# Redesigning a nanobody against an Aspergillus EthD domain-containing protein

Target, the EthD domain-containing protein: MSQKRLMVQMKPQANIDEIYQNIEASGAHMLPAPRIFPPVFHLVGPEPIINNFKQQYSDDFERVMVDGPLDNE

Starting nanobody, numbered sequentially along the chain: QVQLVESGGGLVQAGASLRLSCAASGSINLSNVINMGWYRQAPGKQRELVAAITVGLGITNYADSVKGRFTISRDRAKNMVYLQMNSLKPEDTAVYYCNFEILRGLSVEDSWGQGTQVTVSS

Here is the predicted structure of the unmutated complex.
Amino acid sequence: MSQKRLMVQMKPQANIDEIYQNIEASGAHMLPAPRIFPPVFHLVGPEPIINNFKQQYSDDFERVMVDGPLDNE
Amino acid sequence: QVQLVESGGGLVQAGASLRLSCAASGSINLSNVINMGWYRQAPGKQRELVAAITVGLGITNYADSVKGRFTISRDRAKNMVYLQMNSLKPEDTAVYYCNFEILRGLSVEDSWGQGTQVTVSS
């Protein structure tokens, strides 16, 4: 099963606690996040789960990167 | 194993500039580096963040005490990160450490350099 990484910075108005609980329930896993402010979420999981999360919260993202590749492409 | 080597430190007078460089060597997969940064530690103080840059998202952070004076940058073609330090003050005196955060499975490995001394005299 293909695993995908997602790194997101949420908008200030996003309900972080609700989002965090939904991640925990979804079958995705939290990866360690970079030590940066504002905080970011770093997730890994099966592609359908990651895609569903991305679609469900699309209006809450300030910045998003899928498949966690580095910016040196 | 990743090795980080800092250079560019030294003794300067207040108001001068220095540019610190950090070279990464060894087996490194850049797609697993999630953050790069500079920290400093003065005698008797805790190590503190100076500047960081998140790989991919491109978010930069600076300590309030260095905003407007210091700039973090990286060379995308090389495993290099830089800290440009302008308008140096005696309170900037510290050992400066380079840090990479490298993702390893479900954990992160912090790689640190041995540090480079920056001394700013009045």
């Amino acid at each position: 099963m293909s695993q995908k990484r997602l790194m997101v910075q949420m908008k200030p108005q996003a309900n972080i606690d609700e989002i965090y609980q939904n991640i925990e329930a979804s079958g995705a896993h939290m990866l360690p996040a970079p030590r940066i402010f504002p905080p970011v979420f770093h997730l890994v999981g099966p592609e359908p789960i990651i895609n569903n999360f991305k679609q469900q919260y699309s209006d809450d993202f300030e910045r998003v990167m899928v498949d966690g590749p580095l910016d040196n492409e | 194993q990743v090795q980080l080597v800092e250079s560019g430190g030294g003794l300067v007078q207040a108001g001068a500039s220095l540019r610190l460089s950090c070279a990464a060597s060894g087996s490194i997969n850049l797609s697993n580096v999630i953050n790069m940064g500079w920290y400093r530690q003065a005698p008797g103080k805790q190590r503190e963040l100076v500047a960081a840059i998140t790989v991919g998202l491109g978010i930069t952070n600076y300590a309030d005490s260095v905003k407007g004076r210091f700039t973090i940058s990286r060379d995308r073609a090389k495993n290099m990160v830089y800290l440009q330090m302008n308008s140096l003050k005696p309170e900037d005196t510290a050992v400066y450490y380079c840090n990479f955060e490298i993702l390893r499975g479900l954990s992160v490995e912090d790689s640190w350099g041995q540090g480079t001394q920056v001394t700013v005299s009045s």

All structures and binding effects here are computed predictions, and none was measured in an experiment.

## N35K and N61L

The binder's Asn35 (CDR1) rests on target Pro34 and its Asn61 (CDR2) on target Ile36 and Phe37, and both hydrogen-bond to the target's backbone. What happens with lysine and leucine there?

The result is a predicted loss against the starting nanobody, which remains the baseline. No reliable pose emerges, perhaps because neither replacement reproduces asparagine's short-reach hydrogen bonding.

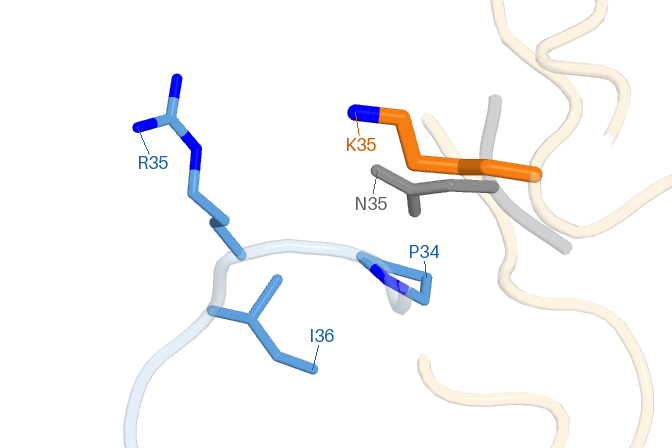
N35K beside target Pro34, Arg35 and Ile36, with the old side chain gray, the new one orange and target residues blue. Dashes in these pictures mark polar contacts in a single prediction; the discussion ignores those that don't recur across predictions.

## T60L and G105S

Binder Thr60 (CDR2) only grazes target Ile36, as Gly105 (CDR3) does target Leu31. How do the larger leucine and serine fare?

They bring a predicted loss and an uncertain pose, which such faint original contacts do not explain.

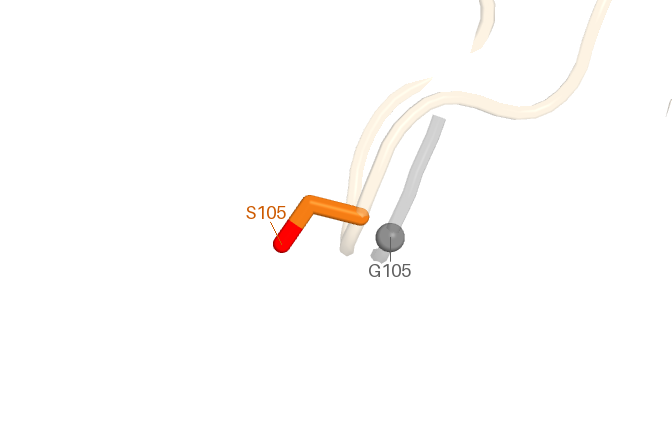
G105S, overlaid on the baseline pose, with no target residue near enough to draw.

## G58N and N99D

Gly58 in CDR2 brushes target Arg63, while Asn99 in CDR3 hydrogen-bonds to target Arg35. What if they become asparagine and aspartate?

Predicted binding falls, with no dependable pose. Aspartate could in principle pair with arginine, but burying a charge or restricting glycine's flexible backbone may cost more.

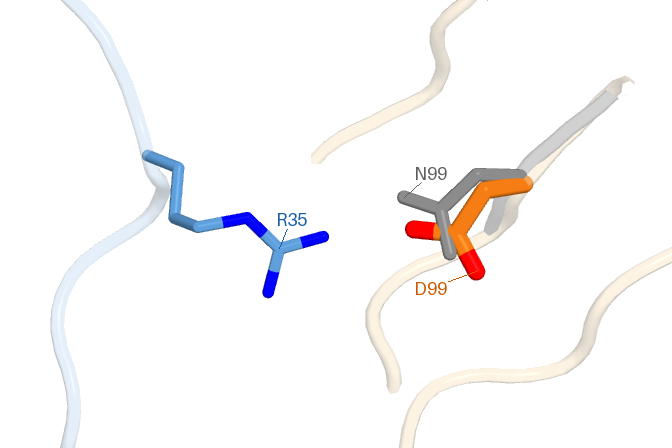
N99D near target Arg35, overlaid on the baseline pose.

## E101Q and G105V

Glu101 in CDR3 lies against target Arg35, forming a salt bridge and a hydrogen bond to its backbone; binder Gly105 skims target Leu31. What do glutamine and valine do?

This design is a predicted loss, and its placement is unclear. Glutamine cannot keep the salt bridge, although valine could also be responsible.

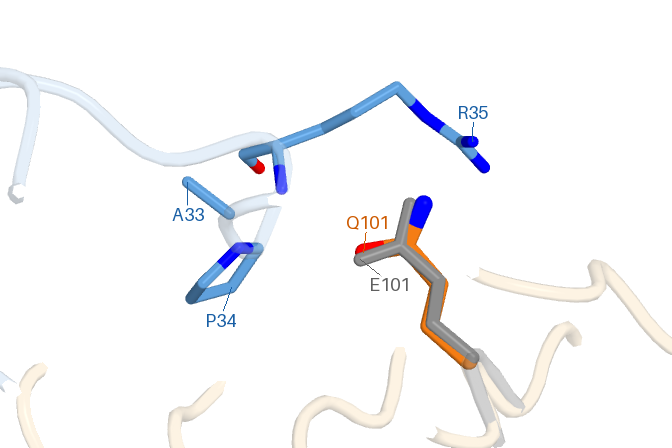
E101Q near target Ala33, Pro34 and Arg35, overlaid on the baseline pose.

## I59Y

Ile59 in CDR2 nestles among target Gln9, Ile36 and Arg63. How does tyrosine compare?

It gives a predicted loss. With no trustworthy pose, the reason is an inference: the ring may be too bulky for this space.

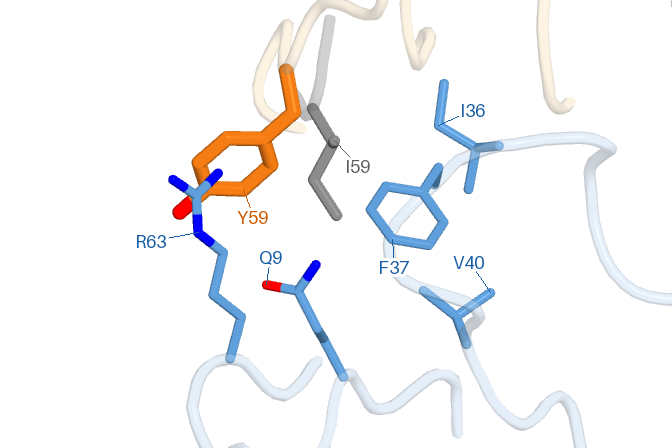
I59Y among target Gln9, Ile36 and Arg63, overlaid on the baseline pose.

## G56K and S107T

Binder Gly56 (CDR2) just reaches target Met65, and Ser107 (CDR3) just reaches target Pro32. What comes of lysine and threonine?

A predicted loss follows, without a settled pose. Lysine might crowd the CDR2 loop, but its effect cannot be separated from threonine's.

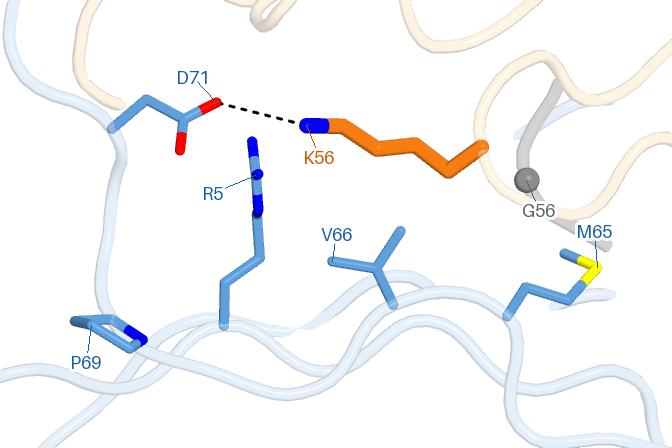
G56K near target Arg5, Met65 and Asp71.

## T54I and L106M

Thr54 in CDR2 sits against target Pro34, while Leu106 in CDR3 lightly touches target Leu31, Pro32 and Val44. Which way do isoleucine and methionine move the prediction?

They move it toward a loss. The pose is uncertain, and the old contacts do not single out either replacement.

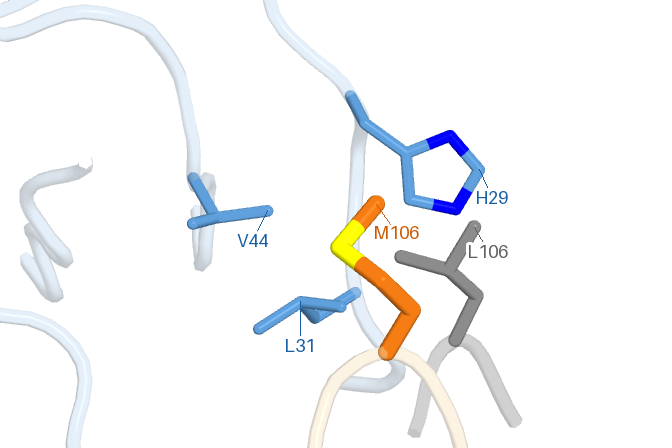
L106M near target His29, Leu31 and Val44.

## L103F

Leu103 in CDR3 leans on target Arg5 and His42. What does phenylalanine make of these neighbours?

The replacement is a predicted loss, with no reliable placement. Aromatic rings can stack on arginine and histidine, but this one may lack the room.

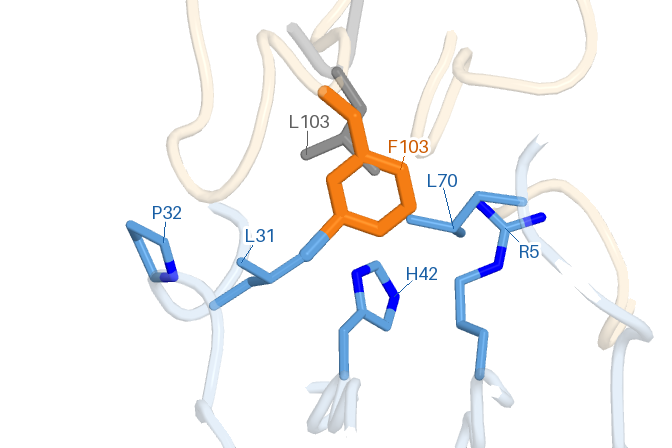
L103F near target Arg5, His42 and Leu70.

## T54I and I59Q

Binder Thr54 contacts target Pro34, and binder Ile59 contacts target Gln9, Ile36 and Arg63. What if the first turns hydrophobic and the second polar?

The pair yields a predicted loss and an unresolved pose. Together with I59Y, this suggests that position 59 prefers a compact hydrophobic side chain, though glutamine is not tested alone.

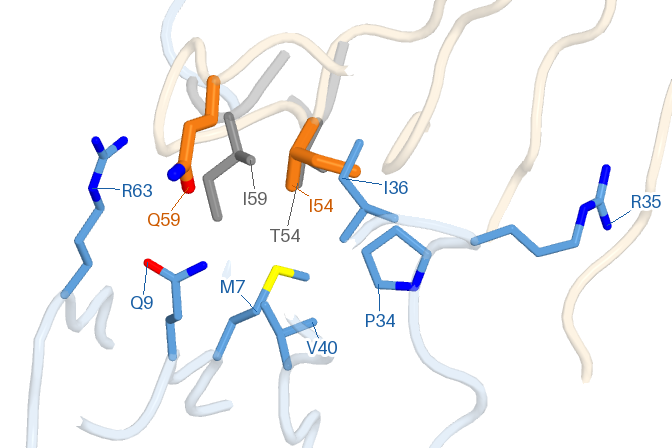
T54I and I59Q near target Gln9, Pro34, Ile36 and Arg63, overlaid on the baseline pose.

## T54I and T60I

In CDR2, Thr54 rests on target Pro34 and Thr60 grazes target Ile36. What happens when both become isoleucine?

This is a predicted gain, and both replacements enter the baseline. Binder Ile54 touches target Pro34 and Ile36, while binder Ile60 has no lasting contact.

The pose shifts, bringing binder Leu57, Leu106 and Val108 against target Gln9, Gln3 and Leu31, respectively. Binder Ser31 and Tyr39 lose their hydrogen bonds to target Arg5 and Arg35, and binder Ile34 leaves target Met7. Broader packing may outweigh those bonds. Neither replacement earns the credit alone, especially as T54I also appears in two losing pairs.

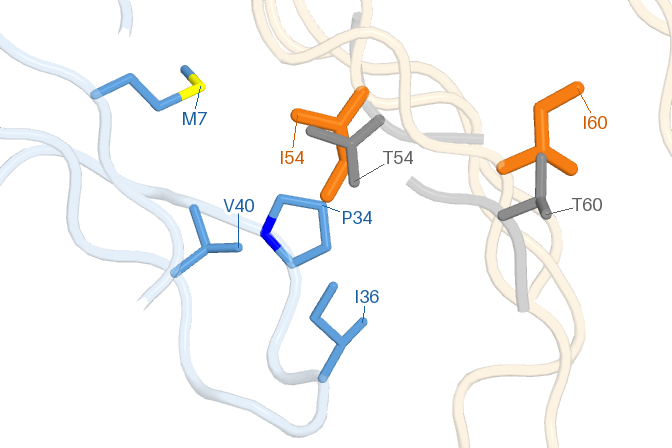
T54I and T60I with target Met7, Pro34, Ile36 and Val40.

## L103I

In the new baseline, binder Leu103 lies along target Arg5. Does switching to its isomer matter?

It does, producing a predicted loss. Ile103 still touches target Arg5, so the contacts offer no explanation. Given L103F, leucine's particular shape may fit best.

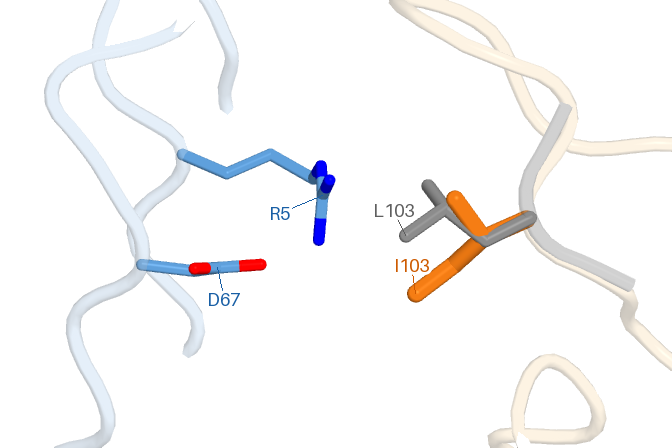
L103I near target Arg5 and Asp67.

## L57P and G58I

Binder Leu57 covers the target's strand residues Met7, Val8, Gln9, Val40, Arg63 and Val64. Its backbone and that of neighbouring Gly58 hydrogen-bond to target Arg63. How do proline and isoleucine perform?

The predicted loss is large, and no convincing pose remains. Proline lacks a backbone NH, and isoleucine disfavors conformations open to glycine, so either could distort this loop.

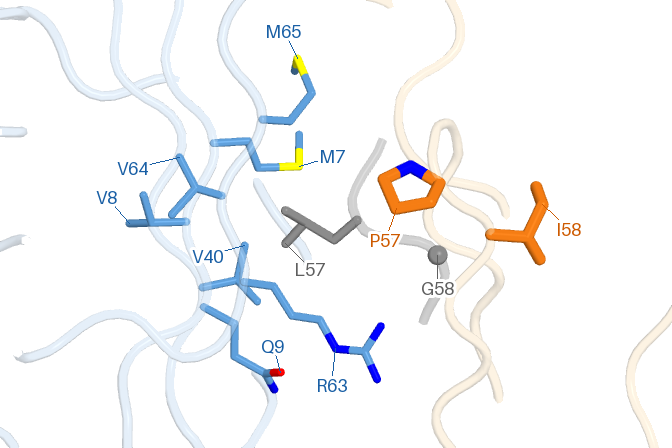
L57P and G58I near target Met7, Val40 and Arg63, overlaid on the baseline pose.

## N61Q and V108I

Binder Asn61 touches target Ile36, and Val108 in CDR3 meets target Leu31 and Pro32. What does one extra carbon in each do?

It causes a large predicted loss and leaves the pose in doubt. One or both sites may be too snug for even a conservative enlargement.

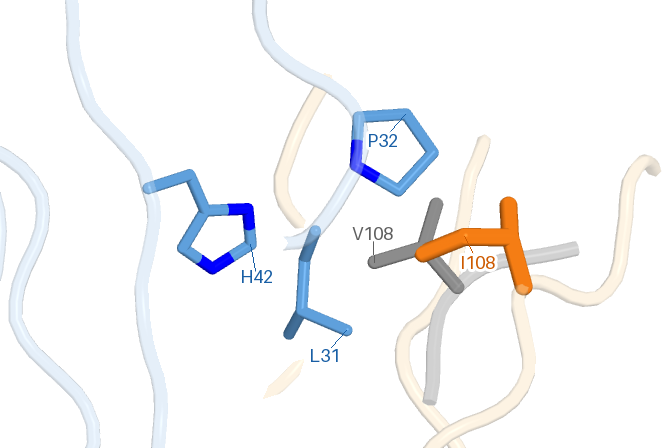
V108I near target Leu31, Pro32 and His42.

## L103A and V108P

CDR3 sets Leu103 against target Arg5, and Val108 against target Leu31 and Pro32. What follows from alanine and proline?

Predicted binding drops sharply, with no dependable pose. Alanine removes most of leucine's packing surface and proline may bend the loop; either could account for the loss.

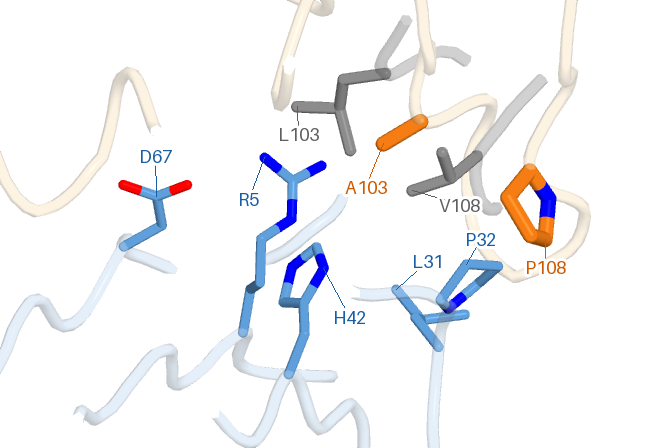
L103A and V108P near target Arg5, Leu31 and Pro32.

## L57W and V108I

Binder Leu57 fits against the target's strands around Met7, Val40 and Arg63, and binder Val108 against target Leu31 and Pro32. How does extra hydrophobic bulk fare?

A large predicted loss results, with the placement unresolved. Tryptophan may overfill its site, but V108I, shared with another large loss, is also suspect.

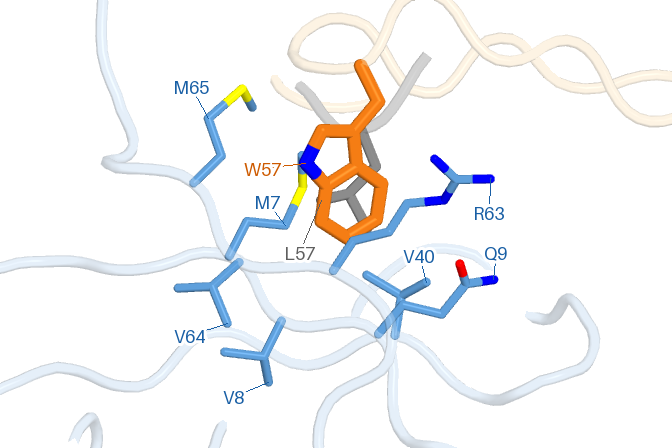
L57W among target Met7, Val40, Arg63 and Val64.

## E101N

In the current baseline, binder Glu101 only skims target Pro32, Ala33 and Pro34. What does the shorter, neutral asparagine change?

It delivers a large predicted gain and joins the baseline. Asn101 skims the same residues, while binder Ile54 gains target Met7, binder Ile59 gains target Ile36, and binder Leu57 leaves target Gln9.

Glutamate had already lost its salt bridge to target Arg35, so removing an unpaired charge beside a nonpolar loop plausibly lowers the cost of shedding water. The earlier E101Q came with G105V and was made while that bridge still existed.

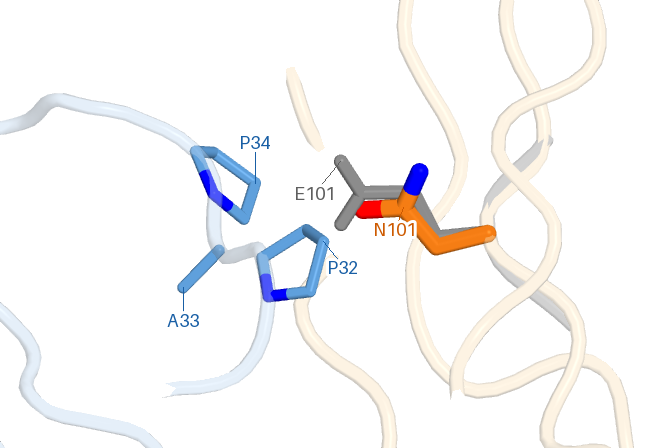
E101N beside target Pro32, Ala33 and Pro34.

## N35M

Binder Asn35 rests on target Pro34. How does methionine suit that ring?

The outcome is a large predicted loss. Met35 keeps the contact, but the pose shifts. Binder Leu49 and Leu57 gain target Ile36 and Gln9, respectively, while binder Ala52 and Ile54 lose target Pro34 and Met7. Leu57's backbone hydrogen bond to target Arg63 also disappears. The longer side chain may lever CDR2 out of place.

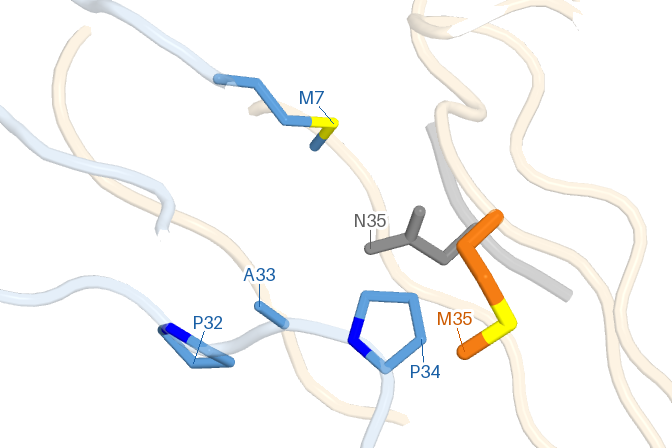
N35M near target Met7, Pro32, Ala33 and Pro34.

## N35D and G56A

Binder Asn35 contacts target Pro34, and binder Gly56 brushes target Met65. What do aspartate and alanine bring?

Together they make a predicted loss. Asp35 stays on target Pro34, Ala56 settles against target Met65, and binder Ile34 reaches target Met7 and His42, although binder Ala52 leaves target Pro34. Added contacts evidently need not improve predicted binding.

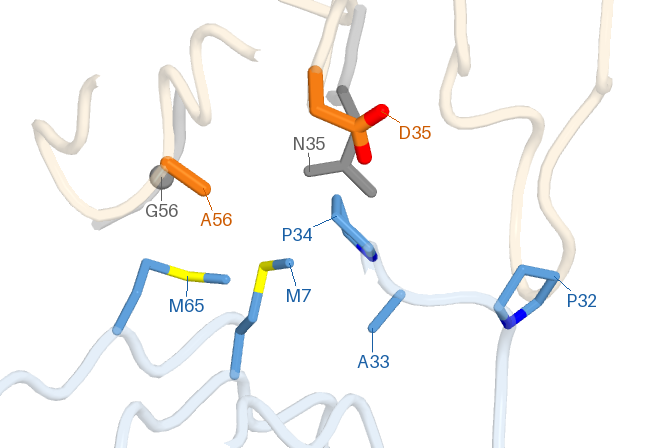
N35D and G56A near target Met7, Pro34 and Met65.

## N35D

What if binder Asn35, against target Pro34, becomes aspartate on its own?

Predicted binding is essentially unchanged, and the baseline keeps asparagine. Asp35 holds the same contact, and binder Ile34 again reaches target Met7 and His42. A short side chain seems to matter more than neutrality here, consistent with the methionine and lysine designs. The comparison also implicates G56A in the previous loss, perhaps because the loop needs glycine's flexibility.

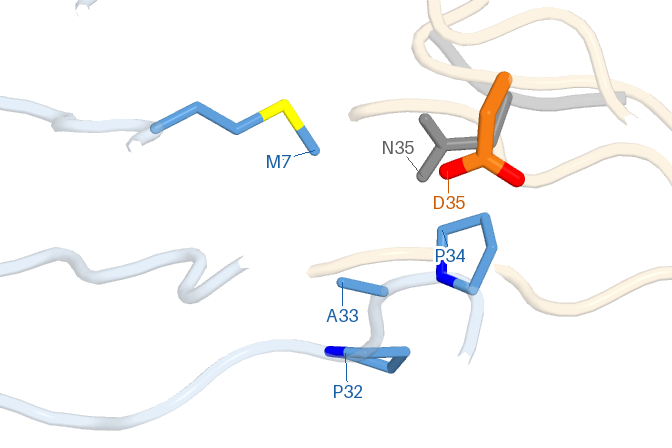
N35D near target Met7, Pro32, Ala33 and Pro34.

## T54I, T60I and E101N together

The best design carries these three replacements, with a large predicted gain over the start and a confidently modelled interface.

Its sequence: QVQLVESGGGLVQAGASLRLSCAASGSINLSNVINMGWYRQAPGKQRELVAAIIVGLGIINYADSVKGRFTISRDRAKNMVYLQMNSLKPEDTAVYYCNFNILRGLSVEDSWGQGTQVTVSS

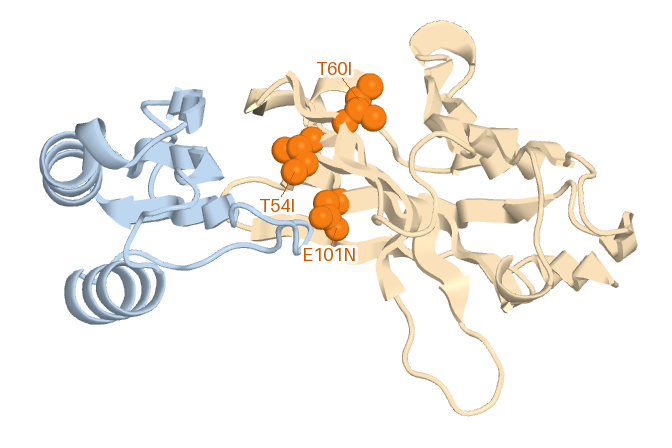
The final complex, with the target pale blue, the binder pale orange and the side chains of T54I, T60I and E101N as orange spheres.

## What this target wants

The predictions favor moderately sized aliphatic side chains. In CDR2, Leu57 covers the target's strands around Met7 and Val40, Ile54 spans target Met7 and Pro34, and Ile59 meets target Gln9, Ile36 and Arg63. The backbones of binder Leu57 and Gly58 hydrogen-bond to that arginine. In CDR3, Leu103 lies on target Arg5, Leu106 on target Gln3 and Leu70, and Val108 on target Leu31 and Pro32.

Along the target loop from Pro32 to Ile36, the predictions favor short polar residues at binder positions 35, 61 and 101, with 101 neutral once its salt bridge is gone. They disfavor long side chains at binder position 35, aromatic rings at 59 or 103, isoleucine at 103 and replacing Gly56. On the weaker evidence of paired replacements, they also favor leaving binder Leu57, Gly58, Asn61 and Val108 as they are.